Side-chain substitutions in a nanobody designed against PqqD

The target is coenzyme PQQ synthesis protein D (PqqD) from Eubacteriales.

Target sequence: MIRKDLTIRYACGSYWIISTDVHLCTDASYHAPVMTNEAGYHIWNCLKKHFSIEETAETISGLYHISYENALQDTKEFILLLKQNGCMEEL

Starting nanobody, numbered sequentially along the chain: QVQLVESGGGSVQAGGSLRLSCAASGSGEIILYMGWYRQAPGKQRELVAAINNNGGPRYADFVKGRFTISRDNAKNTVYLQMNSLKPEDTAVYYCKAISIDIEDRPNFEMYWGQGTQVTVSS

This is the structural model for those sequences.
């Protein structure tokens, strides 16, 4: 699950995953912005609606007119990005 | 909103054939993906076959060439031709669609049909 305190917004030609907690600059929950692209934005939206990895891949494959396998790979890569940057709730 | 109506289920003997249909209706949304799933009593729902706008069909391993998914864009309908049916194919078959509603912000929605019973006897 994606952390509840995170949001995504468009700025400067990219999408950015950021915290909405007003106190983040000064406390232990601070989270550095994570840059992603339009595909990552749509994957994010699927995950926030609790789509499975497979359901996300189905959605992305239809949205971008690509194979399910490529969409699944893109989804897995995005989830790895989130995990590596502390954007996922523990297990 | 999108509504999905399945039809074509029924009872057949092993080795027989059935053709399932799923008609999608509604407005304000674009369908990205349609698929057939099945659920036997006491088991989890599982993918049978799916098709997207341009990605071609995808089949579960147990299909082994026996089923064919197809799409009629003019009728907004997806079909599952099921040949060489086996008793283990007995299940309720569900149509699923994934759509996008783009009024003020892209929002993905998932829809399920009510299900149609398929029974294959020995």
């Amino acid at each position: 699950m994606i952390r509840k305190d995170l949001t995504i917004r468009y700025a400067c030609g990219s999408y950015w995953i950021i915290s909405t907690d007003v106190h983040l600059c000064t406390d232990a929950s601070y989270h550095a912005p994570v840059m992603t692209n339009e595909a990552g934005y749509h994957i994010w939206n699927c995950l926030k609606k609790h789509f499975s990895i497979e359901e996300t891949a189905e959605t992305i494959s239809g949205l971008y007119h690509i194979s399910y396998e490529n969409a699944l790979q893109d989804t897995k890569e995005f989830i790895l990005l989130l995990k590596q940057n502390g954007c996922m709730e523990e297990l | 909103q999108v509504q999905l109506v399945e039809s074509g289920g029924g009872s057949v003997q092993a080795g027989g054939s059935l053709r399932l249909s799923c008609a999608a209706s509604g407005s304000g949304e674009i369908i990205l993906y349609m698929g057939w799933y099945r659920q036997a009593p006491g088991k989890q729902r599982e993918l049978v076959a799916a098709i997207n706008n341009n990605g071609g069909p995808r089949y579960a391993d147990f299909v082994k060439g026996r089923f064919t998914i197809s799409r009629d864009n003019a009728k907004n309908t997806v079909y599952l031709q099921m040949n060489s049916l086996k008793p283990e194919d007995t299940a309720v078959y569900y149509c699923k669609a994934i759509s996008i509603d783009i009024e003020d912000r892209p929002n993905f929605e998932m829809y399920w049909g009510q299900g149609t019973q398929v029974t294959v006897s020995s």

All structures and effects on binding described here are computed estimates, untested by experiment.

L32->M/R58->E on the binder: predicted binding falls far below that of the starting design, which remains the reference. Originally, L32 in CDR1 rests against target G62 and L63, while R58 in CDR2 forms a salt bridge with target E58 and lies against target Y68. The mutant has no reliable modeled pose. Methionine preserves hydrophobic character, so the likelier cause is the charge reversal, which would bring like charges together.

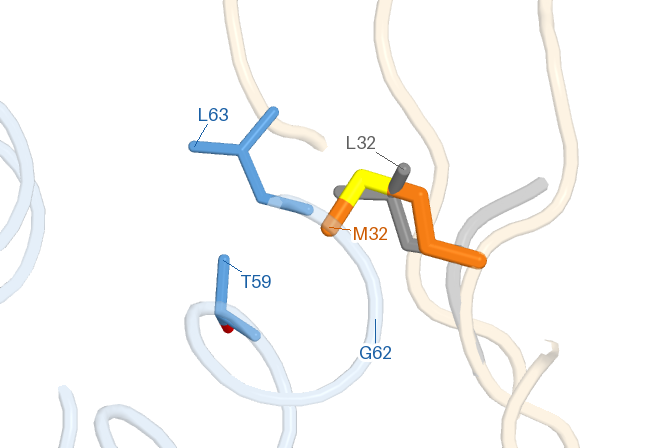
L32->M overlaid on the reference pose near target T59, G62 and L63, with the old side chain gray, the new one orange and target residues blue. In every panel, a dashed line is a polar contact in that particular model; the text counts only contacts that most of the models share.

Introduced into this binder, N54->G/M110->L is a predicted improvement, and the mutant becomes the reference. In CDR2, glycine gives up the asparagine's hydrogen bond and packing with target H65, leaving only a glancing contact. In CDR3, leucine meets target F51 and E55 just as methionine does. Glycine may ease the loop's turn, or the less flexible leucine may cost less to immobilize; the contacts alone do not explain the gain.

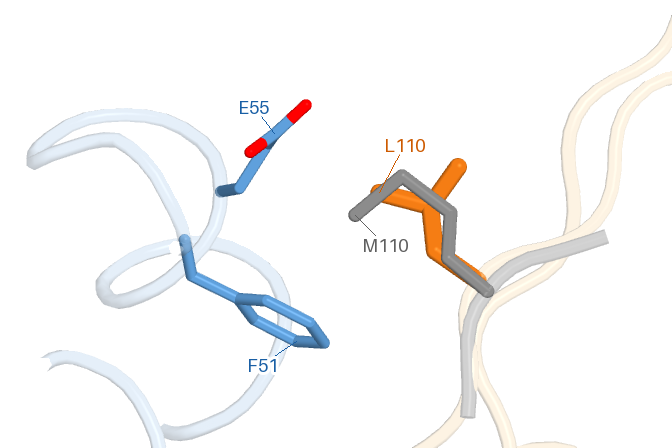
M110->L beside target F51 and E55.

The G56->L/P106->A variant is predicted to bind more strongly than the reference and replaces it. Leucine gives CDR2 a hydrophobic contact with target I66, where glycine has no lasting contact. In CDR3, alanine keeps the proline's contact with target Y41 but not with H42. Binder Y33 and N52 gain packing against target S61, and binder F108 against target N45, while binder Y33 loses its hydrogen bond to target E58 and binder N53 leaves target H65. The added nonpolar burial plausibly helps.

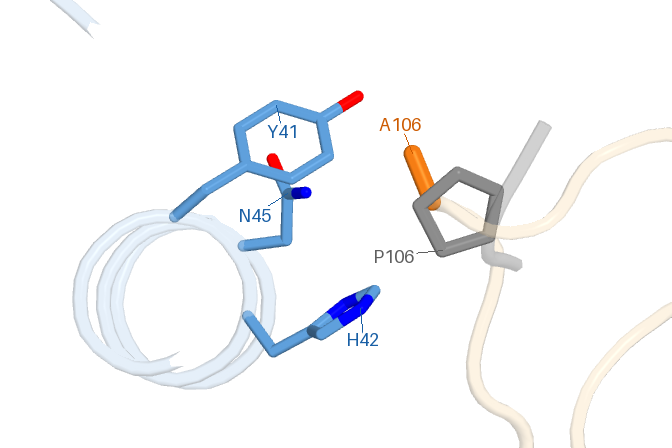
P106->A beside target Y41, H42 and N45.

G54->Y/K96->R on the binder leaves predicted binding about level, and the reference is kept. Tyrosine settles against target H65, and arginine, at the base of CDR3, preserves the lysine's salt bridge with target E58. Binder framework residue Y37 loses its hydrogen bond to that glutamate. Either basic side chain appears workable at position 96, although small gains and losses could be canceling.

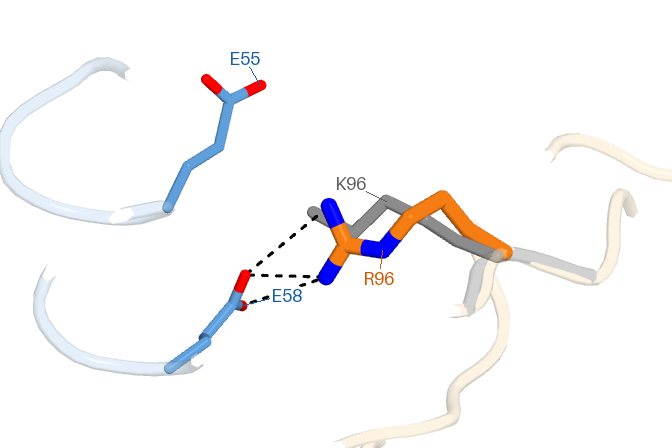
K96->R beside target E55 and E58.

Introduced into CDR3, D101->P/I102->A/F108->P/E109->Y improves predicted binding, and all four substitutions are carried forward. Positions 101 and 102 have no persistent target contact before or after. Proline at 108 keeps the backbone hydrogen bond to target K49 and the packing against F51 and T59, but relinquishes the phenylalanine's contacts with target H42, N45, C46 and L63. Tyrosine at 109 trades a salt bridge with target K49 for a light touch on K49 and F51. Binder L32 gains contact with target T59. Since contacts mostly diminish, the prolines may act by stiffening the loop in a suitable shape.

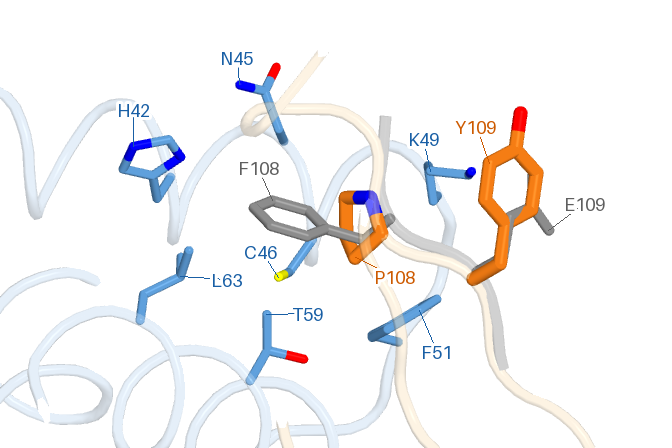
F108->P/E109->Y with target H42, N45, C46, K49, F51, T59 and L63.

The P108->Y/L110->R variant is a weaker predicted binder than the reference and is set aside. Tyrosine hydrogen-bonds to target H42 and adds packing against H42, N45 and C46, but the backbone bond to target K49 disappears. Arginine reaches target F51 and forms a salt bridge with target E55, as binder K96 now also does. Binder L56 slips from target S67, and binder A106 from target Y41. The new contacts may not repay the loss of loop rigidity and the cost of stripping water from polar groups.

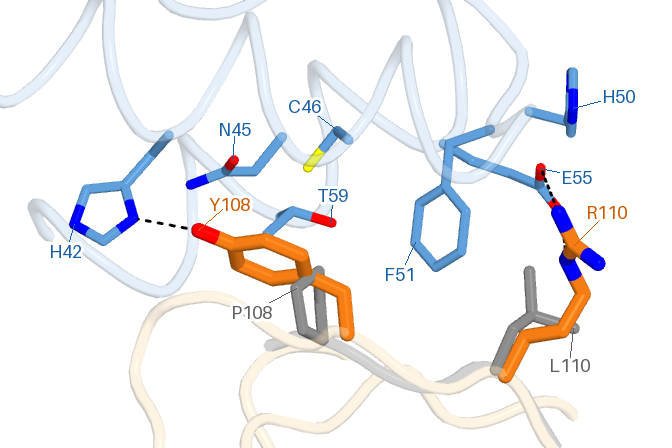
P108->Y/L110->R with target H42, N45, C46, F51, E55 and T59.

L56->G/Y109->L on the binder lowers predicted binding, so the reference stands. Glycine forfeits the leucine's packing against target I66 and S67, whereas position 109 only brushes target K49 and F51 with either side chain. Binder N52 loses its hold on target S61, and binder R58 its hydrogen bond to target Y68, despite some added packing by binder N53 and P108. This suggests that L56 helps seat the neighboring CDR2 residues.

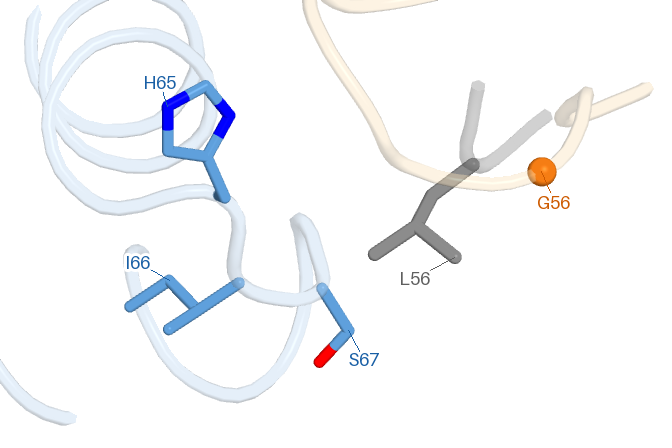
L56->G beside target H65, I66 and S67.

Introduced into this binder, G54->F/I100->S/R105->E/Y109->R is a predicted setback and is not retained. Phenylalanine spreads over target G62, L63 and H65. Serine loses the isoleucine's faint contact with target L63, glutamate lies against L63 where arginine only grazes it and H42, and the new arginine at 109 just reaches target F51. Binder P108 gains packing with target K49 but loses its backbone hydrogen bond there, and binder L32 leaves target T59. A disturbed CDR3 may outweigh the added aromatic contact.

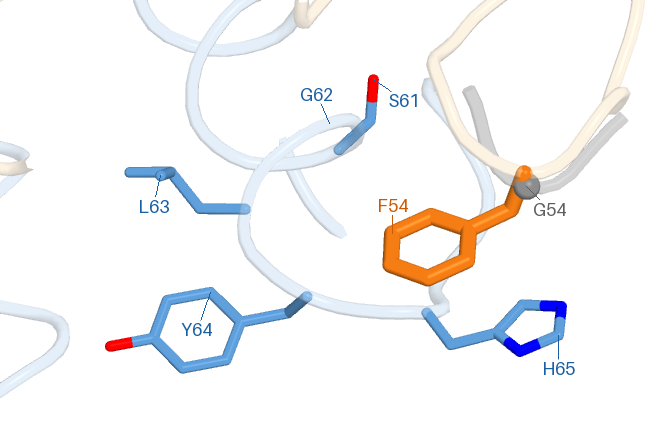
G54->F beside target G62, L63 and H65.

The N52->H/K96->L/A106->G/N107->F variant is predicted to bind far more weakly than the reference, which is kept, and no dependable pose emerges. In the reference, binder N52 hydrogen-bonds to the backbone of target S61 and I66, K96 pairs with target E58, A106 touches target Y41, and N107 hydrogen-bonds to target K49. Leucine and phenylalanine cannot replace those polar side-chain bonds, and histidine may fit poorly against the backbone. The individual costs cannot be separated.

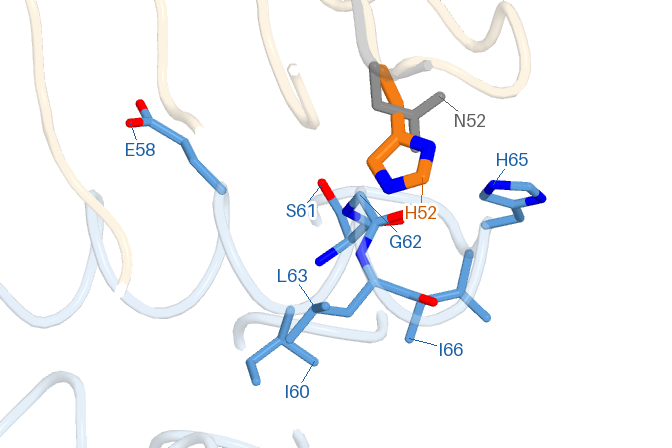
N52->H overlaid on the reference pose near target S61, G62, H65 and I66.

K96->N/L110->H on the binder sharply reduces predicted binding and leaves the pose uncertain; the reference is unchanged. Asparagine is shorter than lysine and uncharged, so it cannot sustain the salt bridge with target E58. Histidine puts a polar ring where leucine lies against target E55. Loss of the charge pair is the more probable explanation, though histidine may contribute.

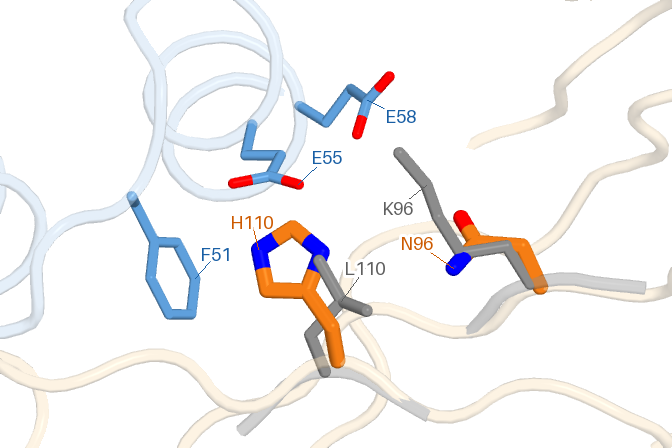
K96->N/L110->H overlaid on the reference pose near target F51, E55 and E58.

Introduced into this binder, R58->V/I98->K is a large predicted setback, yields no trustworthy pose, and is discarded. Valine can supply neither the arginine's salt bridge with target E58 nor its hydrogen bond to target Y68. Lysine places a charge where the CDR3 isoleucine nestles against target E58 and T59. A nearby acid evidently does not guarantee that a new lysine will compensate, perhaps because ion pairs need the proper geometry.

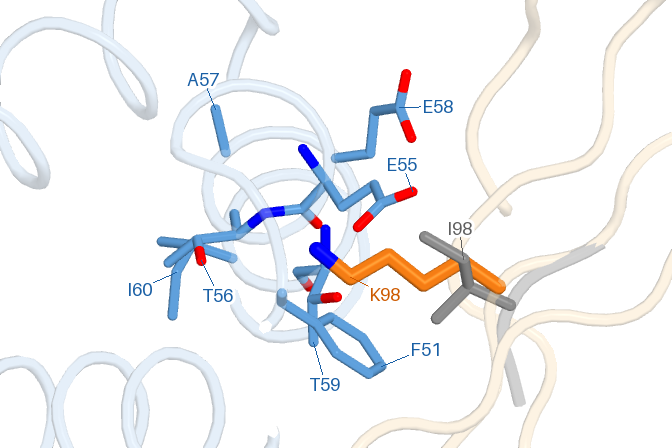
I98->K overlaid on the reference pose near target F51, E55, E58 and T59.

The Y33->I/L56->R variant is expected to bind more weakly than the reference and is not adopted. Isoleucine still contacts target E58, and arginine still lies along target I66 and S67. The losses occur nearby: binder N52 no longer packs against target S61, binder N53 leaves target G62, and binder R58 loses its hydrogen bond to target Y68. The shapes of tyrosine and leucine may therefore matter for positioning their neighbors.

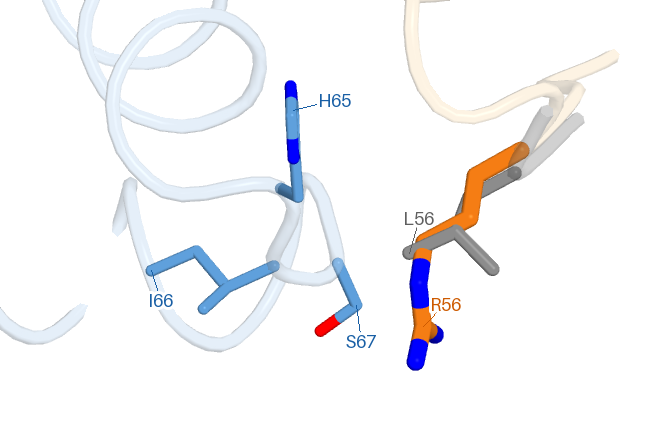
L56->R beside target H65, I66 and S67.

L32->W/Y33->R/G54->N/L110->W on the binder: predicted binding drops steeply, no convincing pose is found, and the reference stays. Tryptophans replace the leucines that fit against target T59, G62 and L63 and against target E55, and may be too bulky. Arginine removes the aromatic ring beside target E58. Asparagine near target H65 merely restores the starting residue, making it the least likely cause of so large a loss.

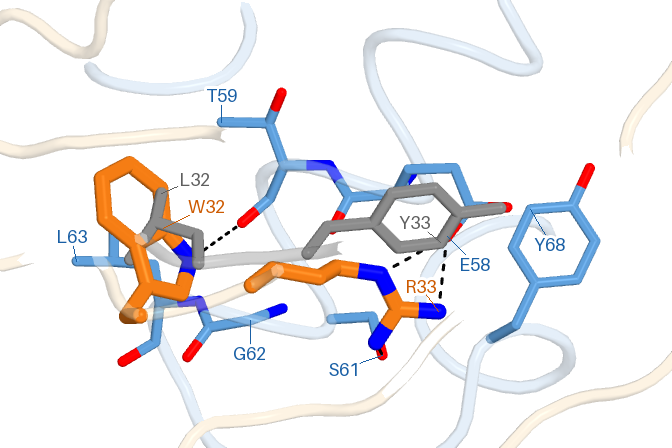
L32->W/Y33->R with target E58, T59, G62 and L63.

Introduced into this binder, K96->D/A106->L is a severe predicted setback, with no well-defined pose, and is dropped. Aspartate turns the attraction to target E58 into a likely repulsion. Leucine might also crowd target Y41, which alanine touches, but the result agrees with the earlier mutants that lack a positive charge at binder position 96.

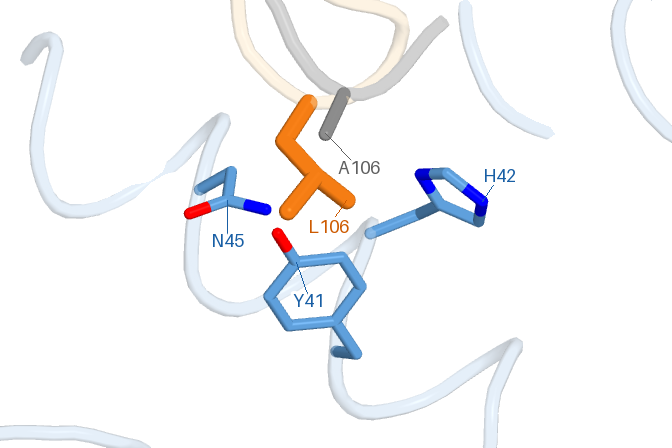
A106->L overlaid on the reference pose near target Y41, H42 and N45.

The L32->M/Y109->R variant is about equal to the reference in predicted binding and does not displace it. Methionine covers target T59, G62 and L63 as leucine does, and arginine only skims target F51. Binder N52, I98 and I100 gain packing, while binder L56, R58 and A106 give up interactions with target S67, Y68 and Y41, respectively. This tolerance of methionine points to R58->E as the main problem in the first mutant.

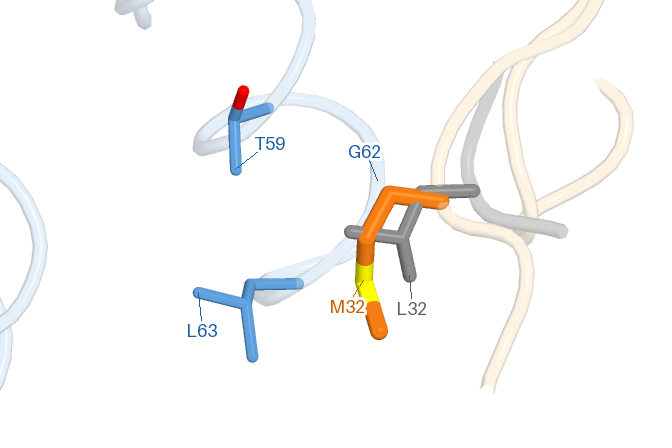
L32->M beside target T59, G62 and L63.

K96->H/I98->S/R105->A/Y109->E on the binder greatly weakens predicted binding and gives no credible pose, so the reference holds. Histidine, mostly neutral at physiological pH, is a poor replacement for the lysine paired with target E58, and serine removes the nonpolar bulk against target E58 and T59. Binder R105 and Y109 touch the target only lightly, so the first two substitutions probably matter most.

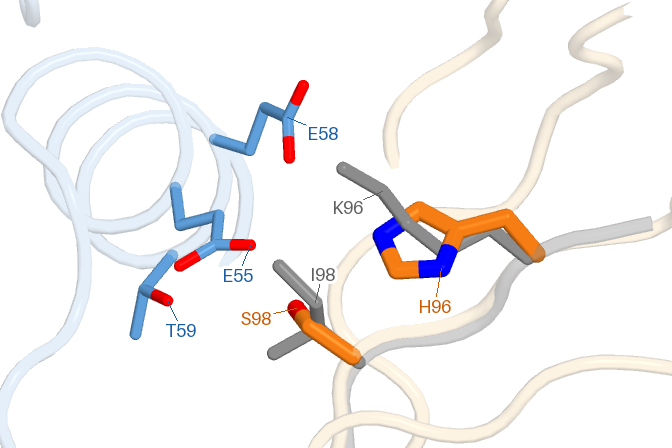
K96->H/I98->S overlaid on the reference pose near target E55, E58 and T59.

The best design overall carries N54->G/G56->L/D101->P/I102->A/P106->A/F108->P/E109->Y/M110->L. It is predicted to bind far better than the starting nanobody, and its interface is modeled with confidence.

Final sequence: QVQLVESGGGSVQAGGSLRLSCAASGSGEIILYMGWYRQAPGKQRELVAAINNGGLPRYADFVKGRFTISRDNAKNTVYLQMNSLKPEDTAVYYCKAISIPAEDRANPYLYWGQGTQVTVSS

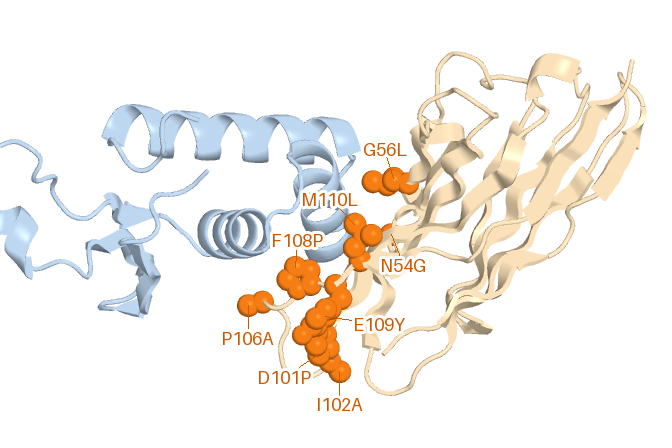
The final complex, with the target pale blue, the binder pale orange and side chains that differ from the start as orange spheres.

The predictions favor a binder organized around target E58, with salt bridges from binder R58 and K96, a hydrogen bond from Y37, and packing from Y33 and I98. Position 96 appears to need a long, positively charged side chain, lysine or arginine. Every mutant lacking that charge, or the arginine at 58, loses its modeled pose, although each also carries other substitutions.

Around this center, the models favor moderately sized hydrophobic residues on the binder: leucine or methionine at 32 against target T59, G62 and L63, leucine at 56 against target I66 and S67, and leucine at 110 beside target E55. Binder N52 bonds to the target backbone, while binder N107 and the backbone of P108 engage target K49. Proline at 108 and small residues at 54 and 106 accompany the predicted gains, and position 109 seems comparatively permissive. The predictions argue against acidic or neutral replacements for the basic residues facing target E58, and against adding bulk or charge at the hydrophobic positions merely to make more contacts.